Side chain replacements in a minibinder against an anti-anti-sigma factor

The target is an anti-anti-sigma factor from Marinobacterium.

Target sequence: MKTTAAKVEAPAAGQVQLSGELTFASVLQVRTPLLNQLEAAGDACTLDLAGVTRVDSSALSLWLVCQRHASQRKQQLKLSGISADFRAIAVLVGLGDQLD

Starting binder sequence: SKSRAEKAHEILVRIFDFQVLDFKIEAGGHPSKATKRIIRKIKQIKKTLNEHFPVYKKAAKKNKKNRKKVEKKMFKVMGKLDKKFDKVFEE

The predicted pose of the binder on its target:
């Protein structure tokens, strides 16, 4: 049993943080609470990944879902704390310019 | 070990599958006609990618120039996805 499952927190107005590992199982579990926190954050929000310790392609999939939901509600959503591994995955599929 | 093209293909398929899953969760089992149309488009894009990828993979194995061409096409596909999910691969 691992204690490194993904966790979402909203430590300040307009700030949402993910921590732990972003892999297929954890991404599925964190999706709904994450989307709820992003929706509650108001017109502008930063999603901070600095506390994320491991990523695979599921992390990119989750980010794209978050972007789509934010666009639907006209929210300005920014990503911060991007690891080298996350950026490498995005670059591999041609999305490296879209993480900033 | 997997090539860059194989990794990119797997990532793209997973991205499309996760988007479909998200649309289904949001619909609660009762997708609108518009949502069903979007899901259908995503599935058709995935089908097209899966049908054409073996051709590019075989060509990429033959020489380095073909491998780079396949990778460039994959990167171009993902660049189009960052604009709209409804709009990839020419109708």
């Amino acid at each position: 049993m691992k204690t490194t499952a993904a966790k979402v927190e909203a430590p300040a107005a307009g700030q949402v943080q993910l921590s732990g590992e972003l892999t297929f199982a954890s991404v599925l579990q964190v999706r709904t609470p994450l989307l709820n926190q992003l929706e509650a954050a108001g017109d502008a929000c930063t999603l901070d990944l600095a506390g994320v310790t491991r990523v695979d392609s599921s992390a990119l999939s989750l980010w794209l879902v978050c972007q789509r939901h934010a666009s639907q509600r006209k929210q300005q959503l920014k990503l911060s704390g991007i690891s080298a591994d996350f950026r490498a995955i995005a670059v591999l599929v041609g999305l490296g310019d879209q993480l900033d | 070990s997997k090539s860059r093209a194989e990794k990119a293909h797997e990532i793209l398929v997973r991205i499309f599958d996760f988007q479909v899953l998200d649309f289904k969760i949001e619909a609660g089992g009762h997708p609108s006609k518009a949502t069903k149309r979007i899901i259908r488009k995503i599935k058709q894009i995935k089908k097209t990618l899966n049908e054409h990828f073996p051709v590019y993979k075989k060509a990429a194995k033959k020489n380095k120039k073909n491998r780079k061409k396949v990778e460039k096409k994959m990167f171009k596909v993902m660049g189009k996805l960052d604009k709209k999910f409804d709009k990839v691969f020419e109708e």

Every structure and every verdict on binding here comes from a computed prediction, and none from a measurement.

The first step, with the starting binder as the reference, is I15T, and it is predicted to weaken binding. I15 sits on the binder's first helix and rests against the target's L60, S61 and L64. Threonine trades that packing for a hydrogen bond to S61, which seems poor compensation for leaving the leucines less well covered.

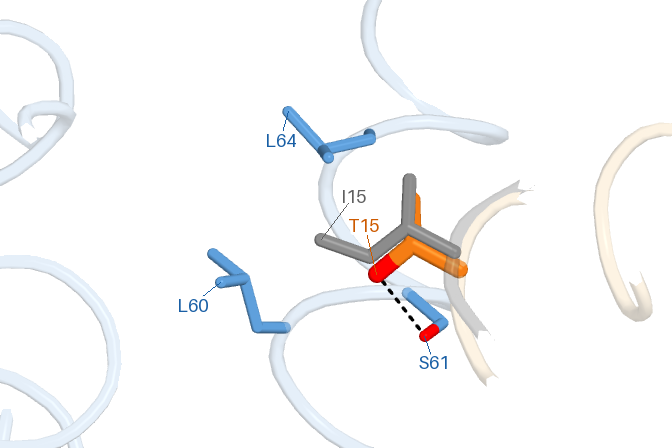
I15T beside target L60, S61 and L64, with the old side chain in gray, the new one in orange and target residues in blue. These views use one predicted model apiece and draw its polar contacts as dashes; the discussion ignores those that don't recur across predictions.

One turn along the same helix, F18L is expected to reduce affinity sharply. In the reference, the phenylalanine ring lies against the target's V27, L28, S61, L62 and V65. With leucine, the binder has no reliably predicted position on the target. Leucine is also hydrophobic, so this patch probably needs the size or flat shape of the ring.

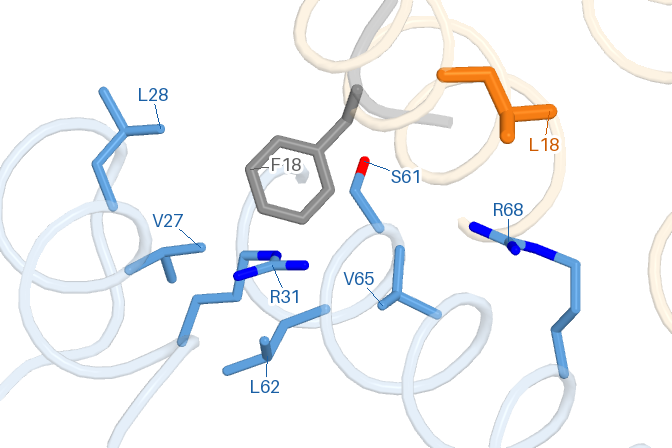
F18L laid onto the reference pose, with target V27, L28, S61, L62 and V65.

With A8E, predicted binding is reduced. A8, also on the first helix, only grazes the target's L92 and V93. The variant's placement is too uncertain to assign contacts, but a longer, charged side chain is plausibly hard to accommodate so close to these nonpolar residues.

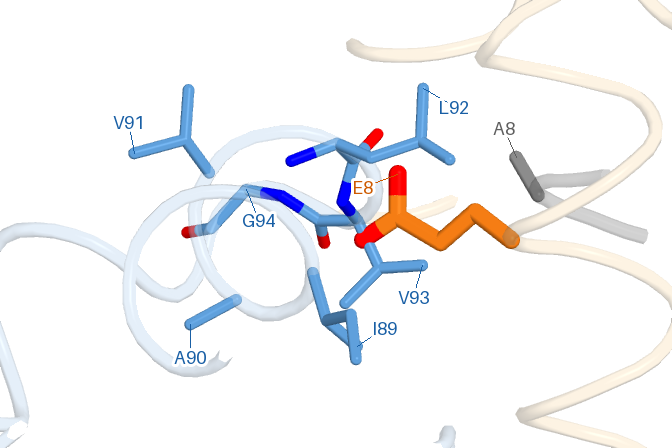
A8E laid onto the reference pose, near the target stretch from I89 to G94.

R4M leaves predicted binding about the same. Near the start of the first helix, R4 leans on the target's L92, and methionine does likewise. This suggests that the contact uses the hydrocarbon part of arginine and has little need of its charge. The binder's F75 also loses contact with target V93 and G94, at no evident cost. The replacement is not kept.

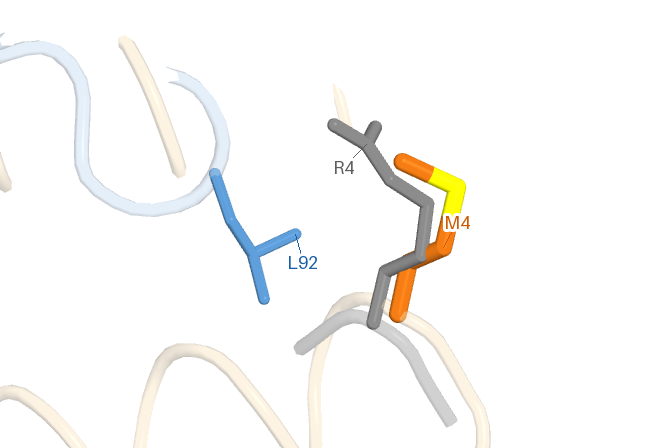
R4M next to target L92.

The next step is I25V, and the modelled interface deteriorates. I25 lies toward the far end of the first helix, against the target's R31. Valine touches R31 too, so the contacts alone do not explain the result. Being one carbon smaller, it may cover less of the arginine's long side chain.

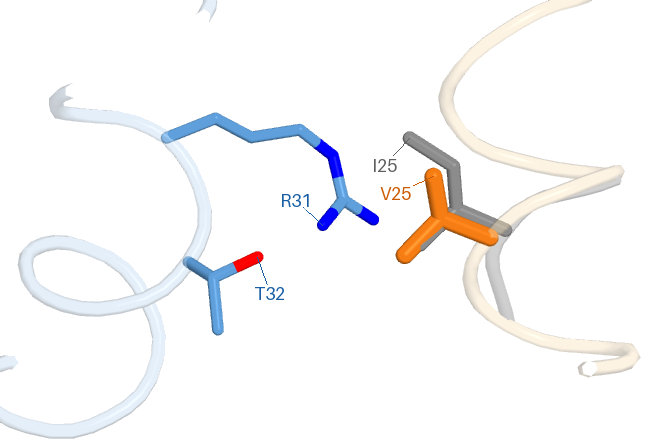
I25V beside target R31 and T32.

I11L is predicted to diminish binding. From the first helix, I11 meets the target's S57 and V93, whereas the leucine variant cannot be placed with confidence. The two side chains have the same size and similar hydrophobicity but branch at different carbons, which points to shape as the likely issue.

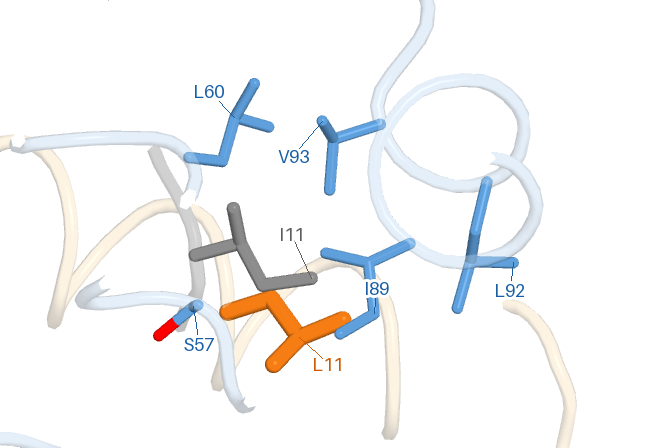
I11L among target S57, L60, I89, L92 and V93.

On the binder's third helix, F75S leaves predicted binding essentially unchanged. The ring lies over the target's L92, V93 and the loop residue G94, while serine makes no lasting contact. Elsewhere, binder R14 gains a hydrogen bond to target S57. Either the ring contributes little or the new bond offsets its loss. The starting binder remains the reference.

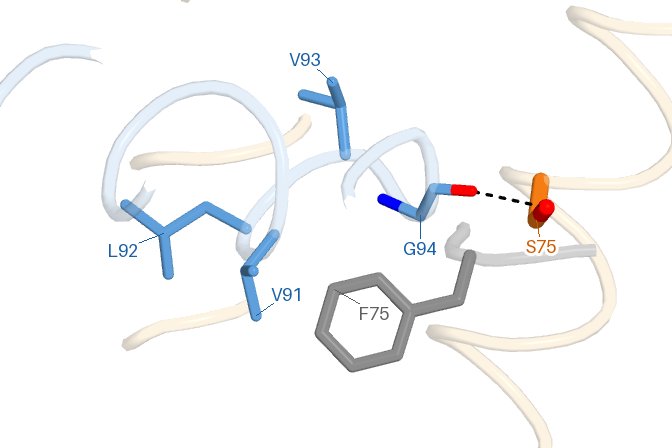
F75S with target V91, L92, V93 and G94.

F18Q is predicted to weaken binding greatly. The ring's packing around target V27, L28 and V65 gives way to a model with no dependable bound arrangement. Glutamine's polar amide is a poor chemical match for this mostly nonpolar patch. Since leucine also fares badly here, the missing aromatic ring is the simplest shared explanation.

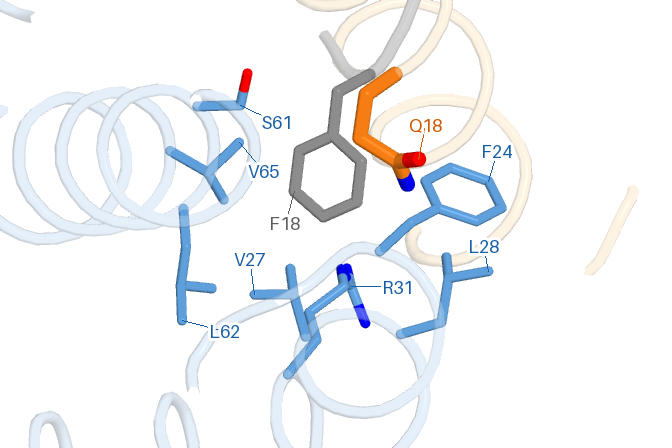
F18Q laid onto the reference pose, with target F24, V27, L28, L62 and V65.

With D22S, the modelled interface deteriorates severely. D22, on the first helix, forms salt bridges with the target's R31 and R68, hydrogen bonds to H69 and touches V65. The serine variant has no well-defined placement. A short, neutral side chain cannot form salt bridges, so the loss of negative charge between the arginines is a likely cause.

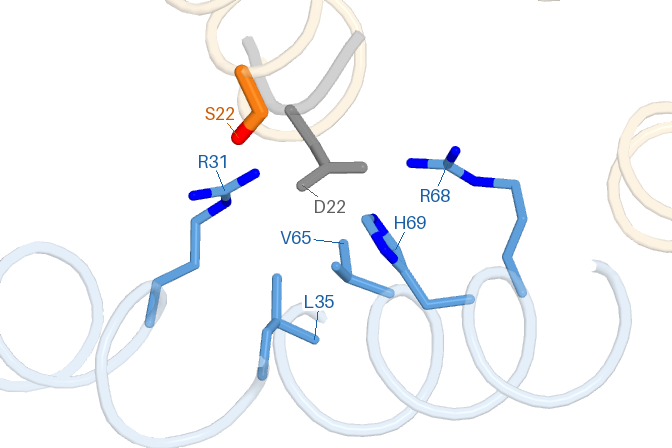
D22S laid onto the reference pose, with target R31, V65, R68 and H69.

The double replacement I15L/F18L is expected to reduce affinity by a wide margin. It alters both the isoleucine facing target L60, S61 and L64 and the ring facing V27, L28 and V65, and the resulting complex is too uncertain to interpret. F18L alone causes a large drop, so this step says little about leucine at position 15.

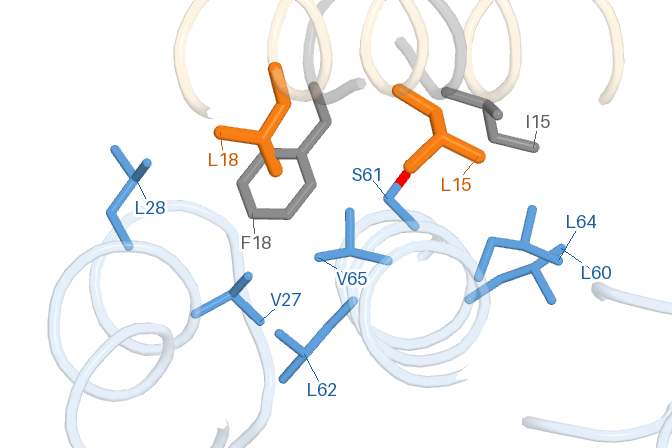
I15L/F18L laid onto the reference pose, with target V27, L28, L60, S61, L64 and V65.

For I25D/F75L, predicted binding is much reduced. In the reference, I25 contacts target R31, and F75 covers L92 through G94. The variant yields no trustworthy pose, so nothing supports a salt bridge between the new aspartate and R31. Position 25 is the likelier culprit, since even valine is costly there and position 75 tolerates serine, but neither replacement is tested alone.

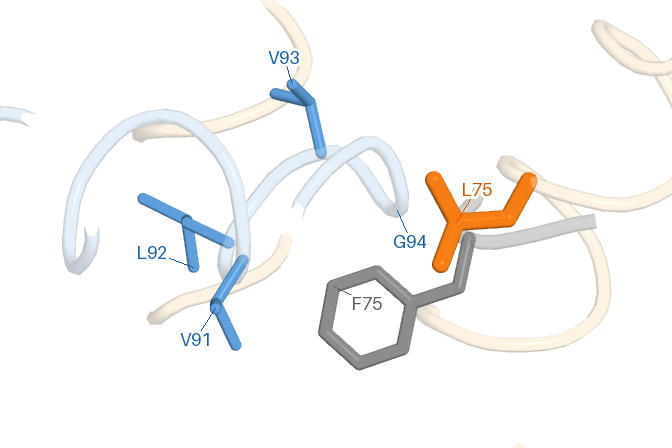
F75L laid onto the reference pose, beside target V91 through G94.

D82V/F89L, both on the third helix, is predicted to boost binding greatly, and the variant becomes the reference. D82 only brushes the target's L95 and Q98, whereas valine packs against L95. F89 has no persistent partner on the target, and leucine just reaches R68. On the first helix, A8 now settles against target L92, while I15 loses contact with S61 and L64, and F18 with L62.

Exchanging a carboxylate for a nonpolar group beside target L95 is an appealing explanation, because burying a charge means stripping away its water. Still, the replacements arrive together, and the credit belongs to the pair.

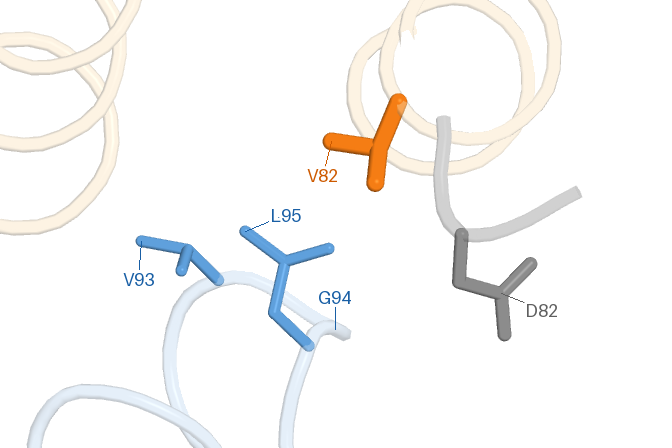
D82V near target V93, G94 and L95, with the earlier binder laid onto the new pose.

Against this new reference, F23E/F75Y is predicted to diminish binding substantially. F23, on the first helix, lies against the target's R68, and F75 touches L92. The variant adopts a different pose, with E23 against target L28 and Y75 lacking a stable contact. Glutamate might look like a natural partner for R68, but that salt bridge does not appear. Losing the ring at position 23 may matter, although the two effects cannot be separated.

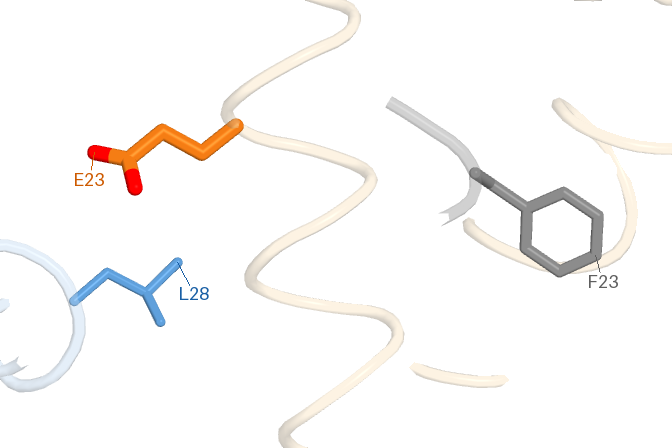
F23E beside target L28, with the earlier binder laid onto the new pose.

D86M is expected to enhance affinity, and it joins D82V/F89L in the reference. One turn along the third helix from V82, D86 makes only glancing contact with the target's L95 and Q98. Methionine packs against both and extends to L64, so a long, flexible, uncharged side chain appears to suit this surface.

The first helix adjusts too. Binder F18 and L21 pick up target F24, and D22 packs against R31 while losing its hydrogen bond to H69. Binder I25 gives up its contact with R31, and E26 its salt bridge to the same arginine.

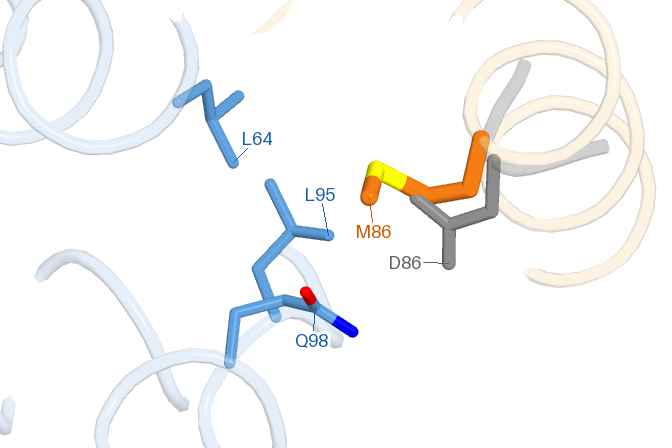
D86M with target L64, L95 and Q98.

With I15H/F75I, the modelled interface deteriorates markedly. I15 rests on target L60 in the reference, whereas histidine lies against S61 and L64 and hydrogen bonds to S61. I75 does not maintain the ring's contact with target L92. Binder A8, I11 and F18 also lose their contacts with L92, I89 and F24, respectively. The result echoes I15T, where a bond to S61 likewise accompanies the loss of L60 packing, though F75I may contribute here.

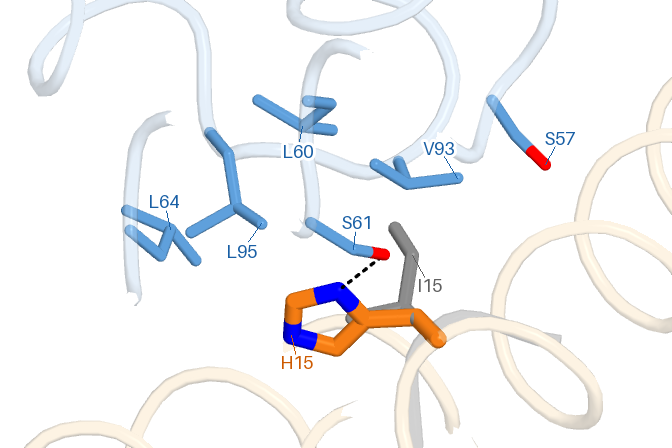
I15H among target S57, L60, S61 and L64.

L21K/D22E, on the first helix, leaves predicted binding about level, so the reference stands. L21 packs against the target's F24 and L28, while lysine only skims L28. Glutamate at position 22 preserves the packing against target R31 and V65 and the salt bridge to R31, but not the one to R68. Binder E26 gains a hydrogen bond to H69, and F18 exchanges F24 for L62. Set beside D22S, this suggests that the negative charge matters more than the exact side chain length, although the paired replacements could be masking each other.

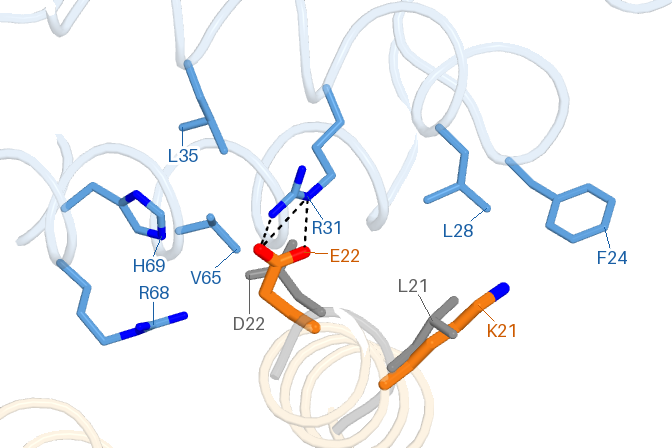
L21K/D22E with target F24, L28, R31, V65, R68 and H69.

The best design of the series carries D82V/D86M/F89L. Its interface is modelled with confidence, and its predicted binding is far stronger than that of the starting binder.

Final binder sequence: SKSRAEKAHEILVRIFDFQVLDFKIEAGGHPSKATKRIIRKIKQIKKTLNEHFPVYKKAAKKNKKNRKKVEKKMFKVMGKLVKKFMKVLEE

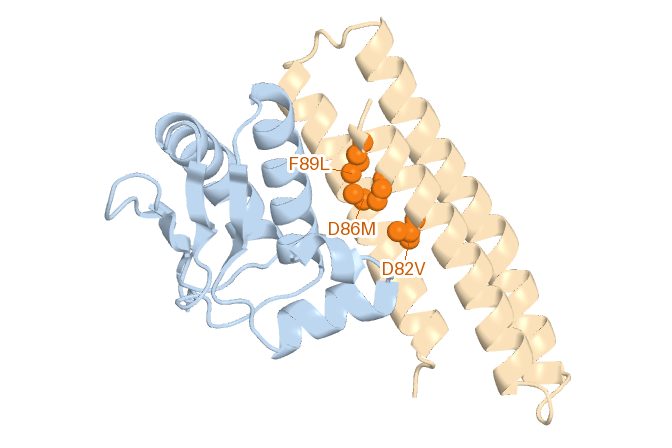
The whole final complex, with the target in pale blue, the binder in pale orange and the side chains that differ from the start as orange spheres.

The predictions favor a binder whose first helix presents a closely fitted nonpolar face. That means an aromatic ring at position 18 for the target's F24, V27, L28 and V65, isoleucine at 11 near S57, I89 and V93, isoleucine at 15 against L60, and a small residue such as alanine at 8 beside L92. Further along, they favor an acidic side chain at 22 facing the target's R31 and R68. Isoleucine is preferred to valine at 25, and phenylalanine at 23 seems worth retaining, on less direct evidence.

On the third helix, they favor nonpolar side chains over aspartate near the target's L64 and L95: methionine at 86, and valine at 82 as tested together with leucine at 89. Binder positions 4 and 75 look more forgiving, accepting methionine and serine respectively. The changes to avoid are removing the ring at 18 or the charge at 22, putting glutamate at 8, shifting the branch point at 11, and trading hydrophobic packing at 15 for a hydrogen bond.